# Editing a minibinder against an AsnC/Lrp family protein

One arginine stood apart at this site on an AsnC/Lrp family regulatory protein from Parvarchaeum: it projected from a helix, while the rest of the site lay in strands and loops.

Target sequence: MVKAVILVNISPEKTKNTFEKVNKFPEVTESFLVYGEYDSVFVVNTKNTHGIQDLVMKIRKIPGVLRTVTVIEMI

Starting minibinder, 72 residues: MKISKEAKEAIVKAILKILEENDEEVRKEAEKVIDEIFEELEEEPNGEAPVKIGGRSFLVIEWDAEKEKLLN

Modelled complex:
Amino acid sequence: MVKAVILVNISPEKTKNTFEKVNKFPEVTESFLVYGEYDSVFVVNTKNTHGIQDLVMKIRKIPGVLRTVTVIEMI
Amino acid sequence: MKISKEAKEAIVKAILKILEENDEEVRKEAEKVIDEIFEELEEEPNGEAPVKIGGRSFLVIEWDAEKEKLLN
Repeated sequence: MVKAVILVNISPEKTKNTFEKVNKFPEVTESFLVYGEYDSVFVVNTKNTHGIQDLVMKIRKIPGVLRTVTVIEMI
Repeated sequence: MKISKEAKEAIVKAILKILEENDEEVRKEAEKVIDEIFEELEEEPNGEAPVKIGGRSFLVIEWDAEKEKLLN
């Protein structure tokens, strides 16, 4: 299992909808809204590193996603 | 677009959760590393950087939709 943290910066108008969409991905184990900003942080768990890359690509396609920062555990 | 202090703190909390670590020294290490990496990534859009926190290795990857358009 590979673990990662994904920060997603979302346009203000789409923050709630995008947050909810990302939370529905089965790889997401925990999520945080960042207070005072339109960023969200997700803790994710996948079978392998390729699974993290696939998830991030799906997130990037969600309308309103402006930036992602992915912190991937290298085991 | 810049990463807020609050976002960096949330990332650090998430990293400590992955490490299953509550040590204050590891928290301070993570905060320093995350600060330094985000400064480095501001200079290199869509960049990546390896880091170590608490004896564990991570890869940090930044993606920015506006910077991606400029590359193509």

That arginine was the target's Arg60. At the start, the binder's first helix lay across the target's Val5, Leu7 and Val41, and its second strand paired with the target's backbone from Thr68 to Met74. All structures and binding effects here were inferred by computation, not observed in experiments. Each design was made from and compared with the best so far, called the baseline.

1. Binder glutamate 6, on the first helix and grazing the target's Val34 and Tyr35, was changed to aspartate, and alanine 65, on the third helix and backbone-bonded to target Leu66, to glycine. Predicted binding stayed about level, and neither edit was kept. Gly65 lost that hydrogen bond, though new packing elsewhere may have compensated.

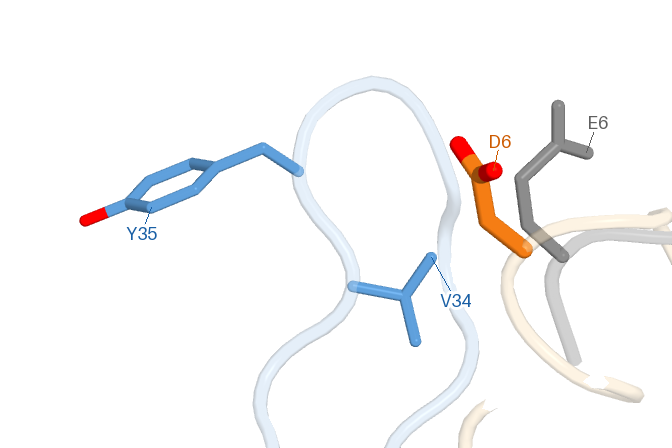
Binder glutamate 6 to aspartate near target Val34 and Tyr35, with the old side chain gray, the new one orange and target residues blue. Only one of the repeated predictions is pictured each time, with dashes for its possible hydrogen bonds; a bond that most other predictions lack is treated as absent in the text.

2. Binder proline 50, on the first strand without a lasting target contact, went to methionine, and alanine 65, backbone-bonded to target Leu66, to leucine. The result was a better predicted binder and became the baseline. Met50 packed against the target's Met74, while Leu65 kept the bond and added packing against Leu66. Extra hydrophobic contact at both ends of the paired strand probably helped, though neither edit was tested alone.

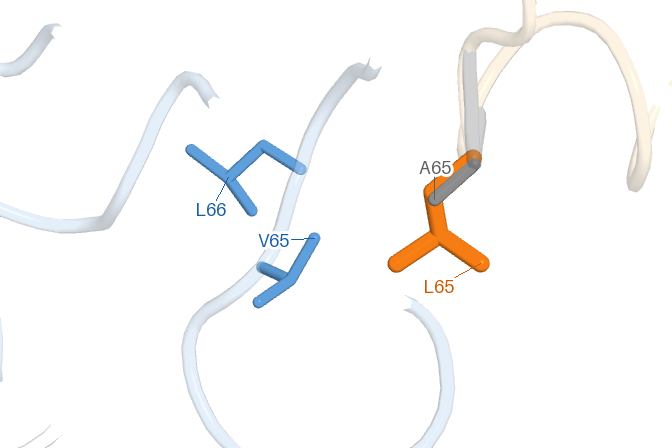
Binder alanine 65 to leucine, with target Val65 and Leu66.

3. The binder edits were glutamate 6 to lysine and tryptophan 63 to glutamine. The glutamate had brushed target Val34; the tryptophan, on the second strand, had rested against target Arg60 and Arg67 and bonded to Thr68 through its backbone. This was a comparable predicted binder, so the baseline stood. Gln63 lost the Arg67 contact, perhaps offset by Lys6 meeting target Tyr35 and by a salt bridge from binder Glu68 to Arg60.

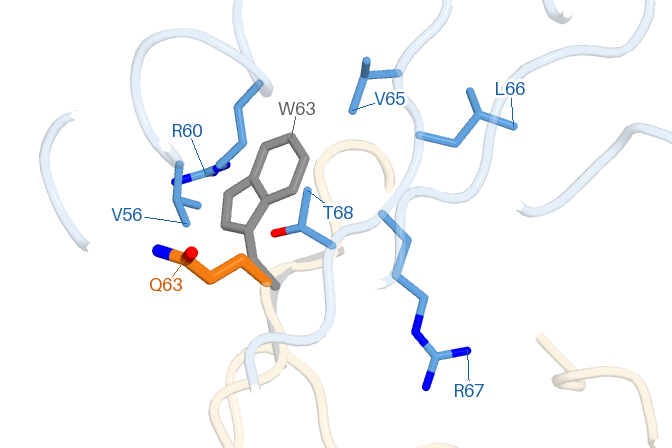
Binder tryptophan 63 to glutamine, with target Arg60, Arg67 and Thr68.

4. On the binder's first helix, lysine 13, just reaching target Phe32, went to arginine, and isoleucine 18, against target Lys3, Ala4 and Glu73, to valine. Expected binding hardly moved, and both edits were dropped. The shorter Val18 gave up Ala4, while binder Glu20 gained a salt bridge to Lys3, possibly an even trade.

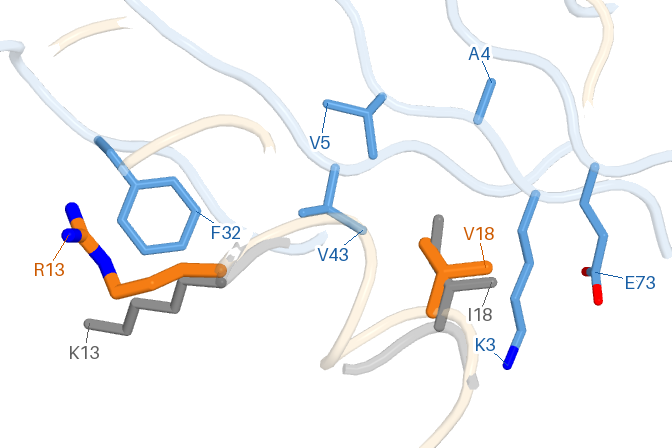
Binder isoleucine 18 to valine and lysine 13 to arginine, with target Lys3, Ala4, Phe32 and Glu73.

5. Binder alanine 14, on the first helix against target Val5, was changed to asparagine, and phenylalanine 38, on the second helix against target Val69, to lysine. The design was expected to be a weaker binder and was discarded. Asn14 touched target Val5 and Val43, but Lys38 found no stable partner. A polar amide among valines, the loss of aromatic packing, or both could account for this.

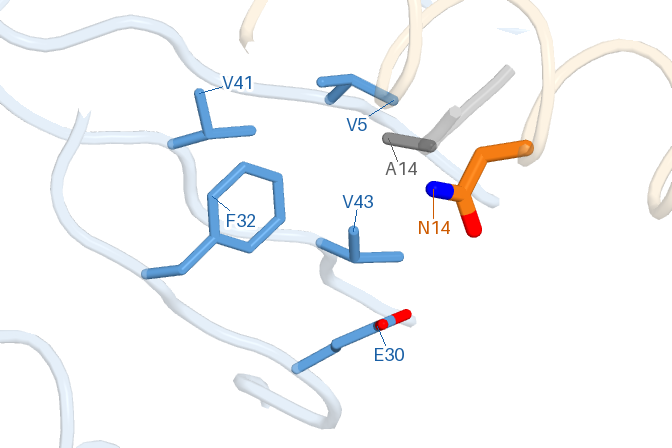
Binder alanine 14 to asparagine, with target Val5, Phe32 and Val43.

6. Binder lysine 13, at the edge of target Phe32, again became arginine, and valine 26, on the second helix without a regular target contact, became isoleucine. It was neither a better nor a poorer predicted binder, and the baseline remained. Arg13 lay more fully against Phe32, apparently to little effect, and Ile26 still did not engage the target.

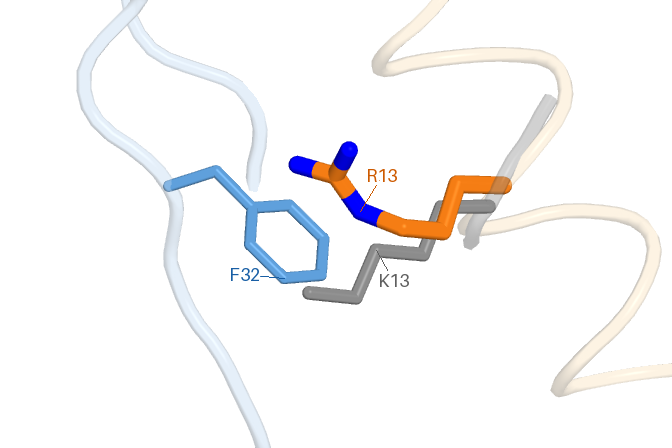
Binder lysine 13 to arginine, beside target Phe32.

7. Binder glutamate 20, in a loop skimming target Lys3, went to methionine, and glutamate 62, on the second strand and salt-bridged to target Arg67, to histidine. Predicted binding was much the same, and neither edit stayed. Met20 made no lasting contact, and His62 touched Arg67 without the salt bridge, suggesting that this charge pair was dispensable.

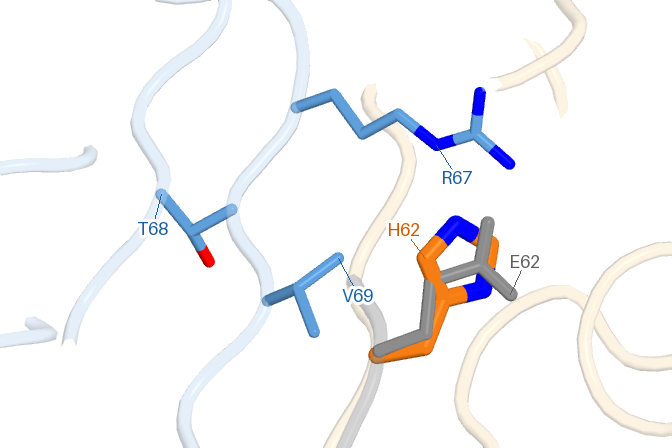
Binder glutamate 62 to histidine, with target Arg67, Thr68 and Val69.

8. This design changed binder isoleucine 18 to valine and tryptophan 63 to glutamate. The former had touched target Lys3, Ala4 and Glu73, the latter target Arg60, Arg67 and Thr68. It was expected to bind about as well as the baseline, which was retained. Val18 again lost Ala4, and Glu63 lost Arg67 but formed a salt bridge with Arg60. That pairing and extra packing by binder Leu65 may have made up for the missing ring.

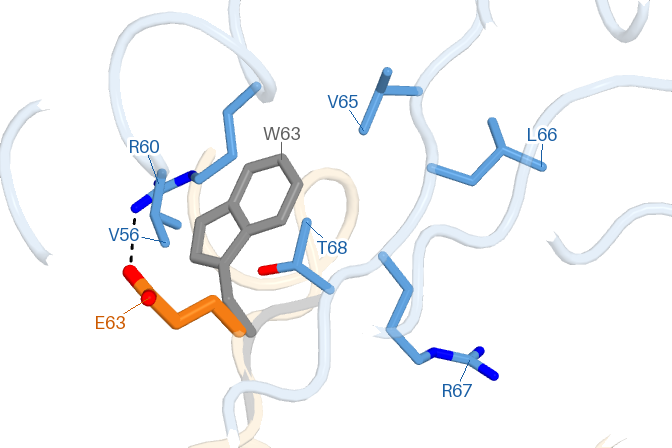
Binder tryptophan 63 to glutamate, with target Arg60, Arg67 and Thr68.

9. On the binder's second strand, arginine 56, salt-bridged to target Glu73, went to methionine, and isoleucine 61, backbone-bonded to target Thr70, to serine. The prediction changed little, leaving the baseline in place. Met56 replaced the salt bridge with packing, and Ser61 kept the hydrogen bond, which uses no side-chain atoms.

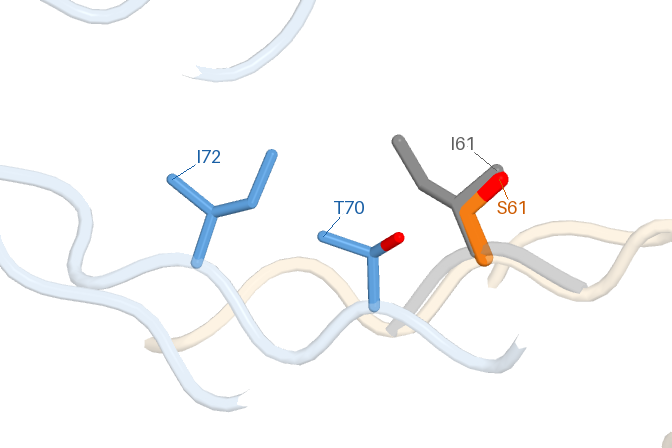
Binder isoleucine 61 to serine, with target Thr70 and Ile72.

10. Two first-helix edits changed binder glutamate 6, lightly touching target Val34, to phenylalanine, and lysine 17, salt-bridged to target Glu30, to leucine. They gave a similar predicted binder and were not kept. Phe6 remained peripheral, while Leu17 left Glu30 for target Phe32, so hydrophobic contact may have substituted for the charge pair.

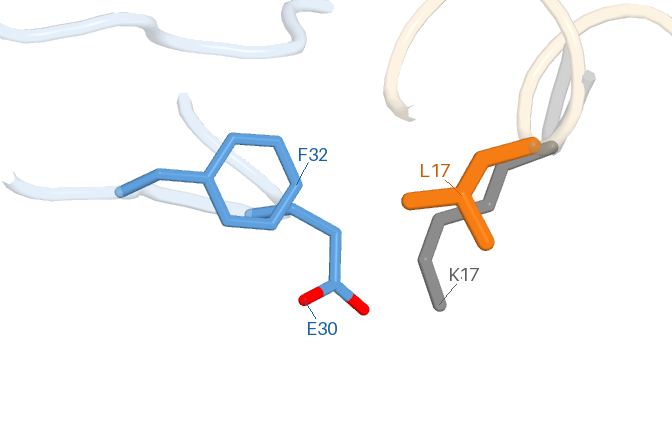
Binder lysine 17 to leucine, with target Glu30 and Phe32.

11. Binder lysine 13, grazing target Phe32, went to isoleucine, and aspartate 64, on the second strand and brushing target Leu66 and Arg67, to glycine. Expected binding was about equal, and the baseline held. Ile13 settled against Phe32, and the Gly64 backbone bonded to target Arg60. Binder Trp63 exchanged its contacts, including its backbone bond, for target Ile52 and Gln53. Glycine's flexibility may have allowed this alternative arrangement.

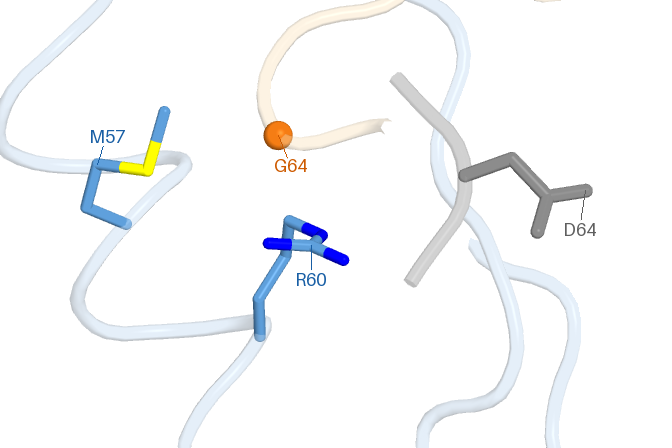
Binder aspartate 64 to glycine near target Met57 and Arg60, with the old binder laid onto the new pose.

12. Binder isoleucine 11, on the first helix against target Leu7, was changed to tyrosine, and phenylalanine 58, on the second strand against target Val71, Ile72 and Glu73, to lysine. A poorer predicted binder resulted and was set aside. Tyr11 spread over Leu7 and neighboring valines and hydrogen-bonded to the backbone of target Val69. Lys58 lost the phenylalanine's contacts and met target Met74, while binder Met50 and Arg56 lost their partners. Placing a charge by this hydrophobic patch was a plausible cost, as was crowding by tyrosine.

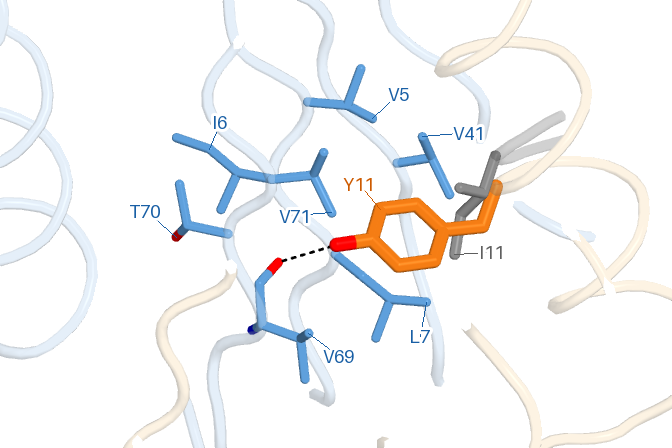
Binder isoleucine 11 to tyrosine, with target Val5, Leu7, Val41, Val69 and Val71.

13. On the binder's first helix, alanine 7, lightly touching target Leu7, Val34 and Asp39, went to glutamate, and alanine 14, against target Val5, to glycine. This design was expected to be a stronger binder, and both edits entered the baseline. Glu7 packed against Leu7 and Asp39 and formed a salt bridge with target Arg67, despite the nearby negative charges of target Glu37 and Asp39. Gly14 only skimmed the surface, while binder Ser4 gained a hydrogen bond to Glu37 and binder Ile11 reached target Val69. The salt bridge, a helix reseated by glycine, or both may have helped.

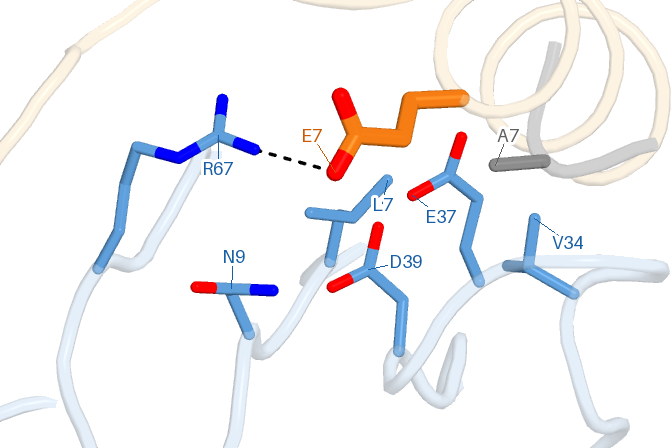
Binder alanine 7 to glutamate, with target Leu7, Glu37, Asp39 and Arg67.

14. Binder isoleucine 61, backbone-bonded to target Thr70, went to threonine, and tryptophan 63, now lying against target Arg60, Leu66, Arg67 and Thr68, to glutamate. This was a far poorer predicted binder and was dropped. Both backbone bonds survived and Glu63 paired with Arg60, but the broader packing and binder Ser4's hydrogen bond disappeared. Since design 8 had tolerated glutamate, the tryptophan may have mattered more in this baseline, although Thr61 could have contributed.

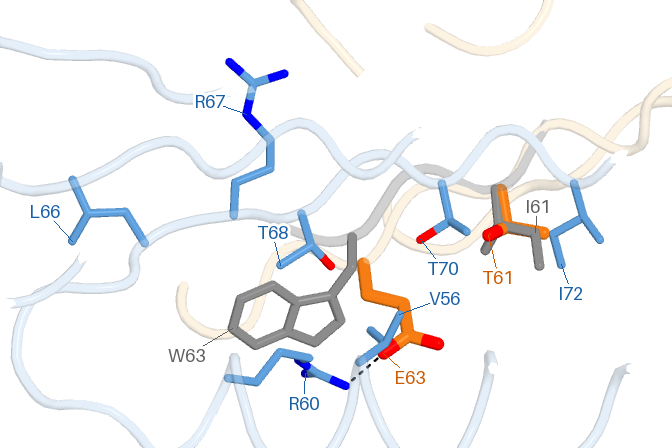
Binder tryptophan 63 to glutamate and isoleucine 61 to threonine, with target Arg60, Thr68 and Thr70.

15. In the first helix, binder alanine 10, against target Phe32 and Val34, was changed to lysine, and isoleucine 11, against target Leu7 and Val69, to valine. The pair was expected to make a weaker binder and was not kept. Lys10 lay on target Phe32 and Val41, while Val11 made only glancing contacts. Valine probably underfilled its space, and lysine may have suited the nonpolar surface poorly.

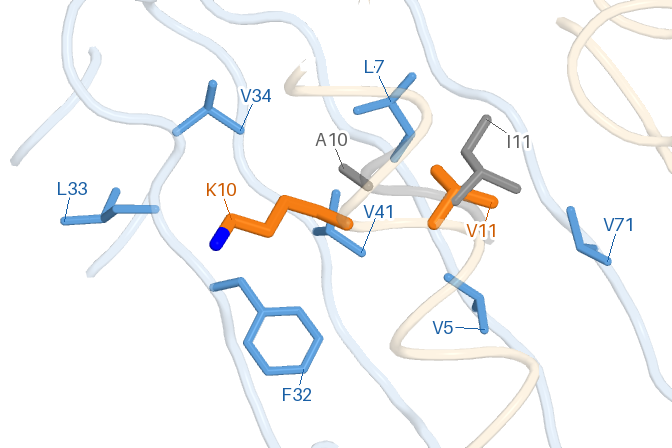
Binder alanine 10 to lysine and isoleucine 11 to valine, with target Leu7, Phe32 and Val41.

16. Binder glutamate 7, touching target Leu7 and Asp39 and salt-bridged to Arg67, went to tryptophan, and tryptophan 63, against target Arg60 and Leu66 through Thr68, to asparagine. A much poorer predicted binder emerged, so the baseline stayed. Trp7 reached target Leu7, Tyr38 and Val69 but could form no salt bridge, and Asn63 kept only Arg60 and the backbone bond to Thr68. Either loss could have outweighed the new packing.

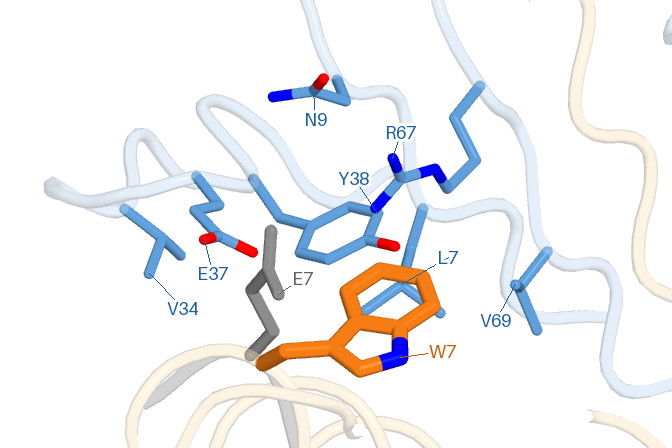
Binder glutamate 7 to tryptophan, with target Leu7, Tyr38, Arg67 and Val69.

17. Binder glycine 14, skimming target Val5, Phe32 and Val43, returned to alanine, and serine 57, on the second strand and backbone-bonded to target Met74, became threonine. The design was expected to be a far weaker binder and was discarded. Ala14 packed against Val5 and Thr57 against Met74, while binder Ser4 lost its hydrogen bond. These contacts did not readily explain so large a drop, though the restored methyl group may have displaced the helix.

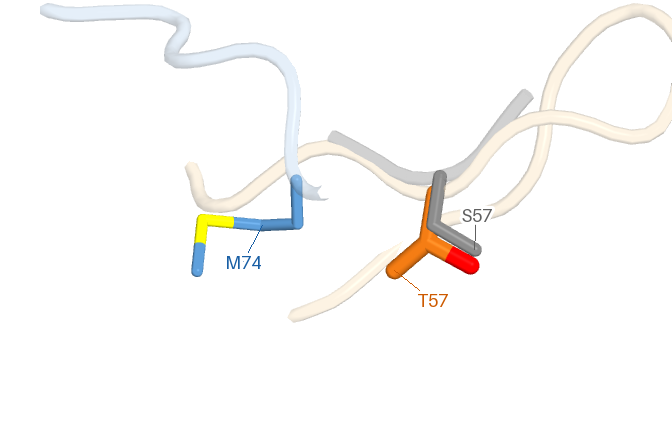
Binder serine 57 to threonine, beside target Met74.

18. Binder serine 57, backbone-bonded to target Met74, went to threonine, and tryptophan 63, against target Arg60 and Leu66 through Thr68, to glutamate. It was a poorer predicted binder, and neither edit was kept. Thr57 packed against Met74 while binder Met50 lost that contact, and Glu63 traded broad packing for a salt bridge to Arg60. Either exchange may have been unfavorable.

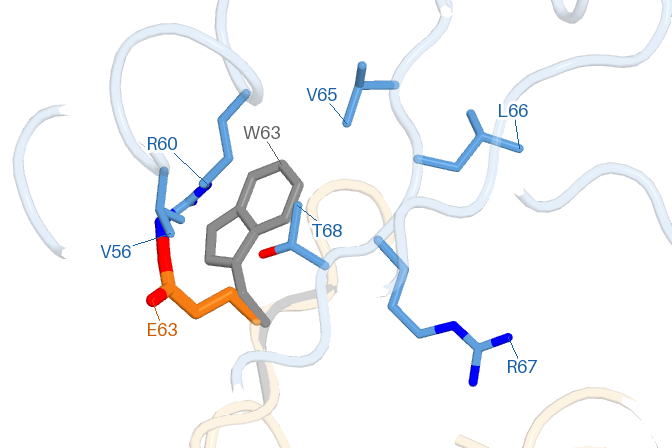
Binder tryptophan 63 to glutamate, with target Arg60, Leu66, Arg67 and Thr68.

Design 13 was the best overall, a better predicted binder than the start, with a confidently modelled interface. It carried alanine 7 to glutamate, alanine 14 to glycine, proline 50 to methionine and alanine 65 to leucine.

Final sequence: MKISKEEKEAIVKGILKILEENDEEVRKEAEKVIDEIFEELEEEPNGEAMVKIGGRSFLVIEWDLEKEKLLN

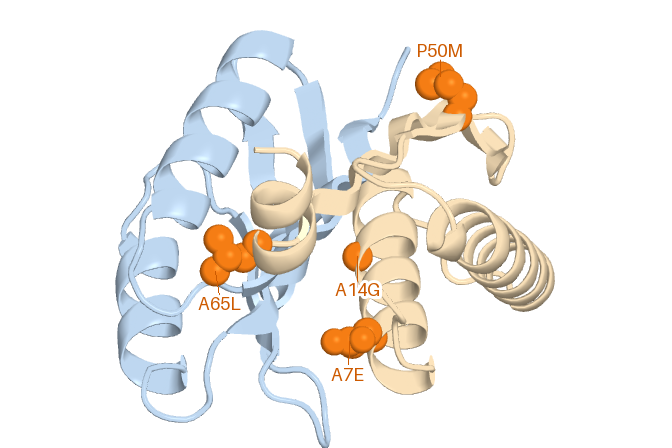
The final complex, with the target pale blue, the binder pale orange and side chains that differ from the start as orange spheres.

The predictions favored a binder that paired its backbone with the target through positions 57, 59, 61, 63 and 65 and surrounded that pairing with hydrophobic side chains. Binder Met50 and Leu65 covered the target's Met74 and Leu66, while binder Ile11, Phe38 and Phe58 covered its Leu7, Val69 and Val71. On the binder's first helix, the favored combination was glutamate at 7 facing target Arg67, a small residue at 10 and glycine at 14. With that helix in place, the predictions also favored the large ring of Trp63 beside target Arg60.

Binder positions 6, 13, 17, 56 and 62 appeared tolerant in the earlier baselines. The predictions argued against lysine at 10, 38 or 58, a smaller or much bulkier residue at 11 and, in the final baseline, tryptophan at 7, alanine at 14, threonine at 57 or a smaller polar residue at 63. Because all edits came in pairs, each of these preferences remained an inference.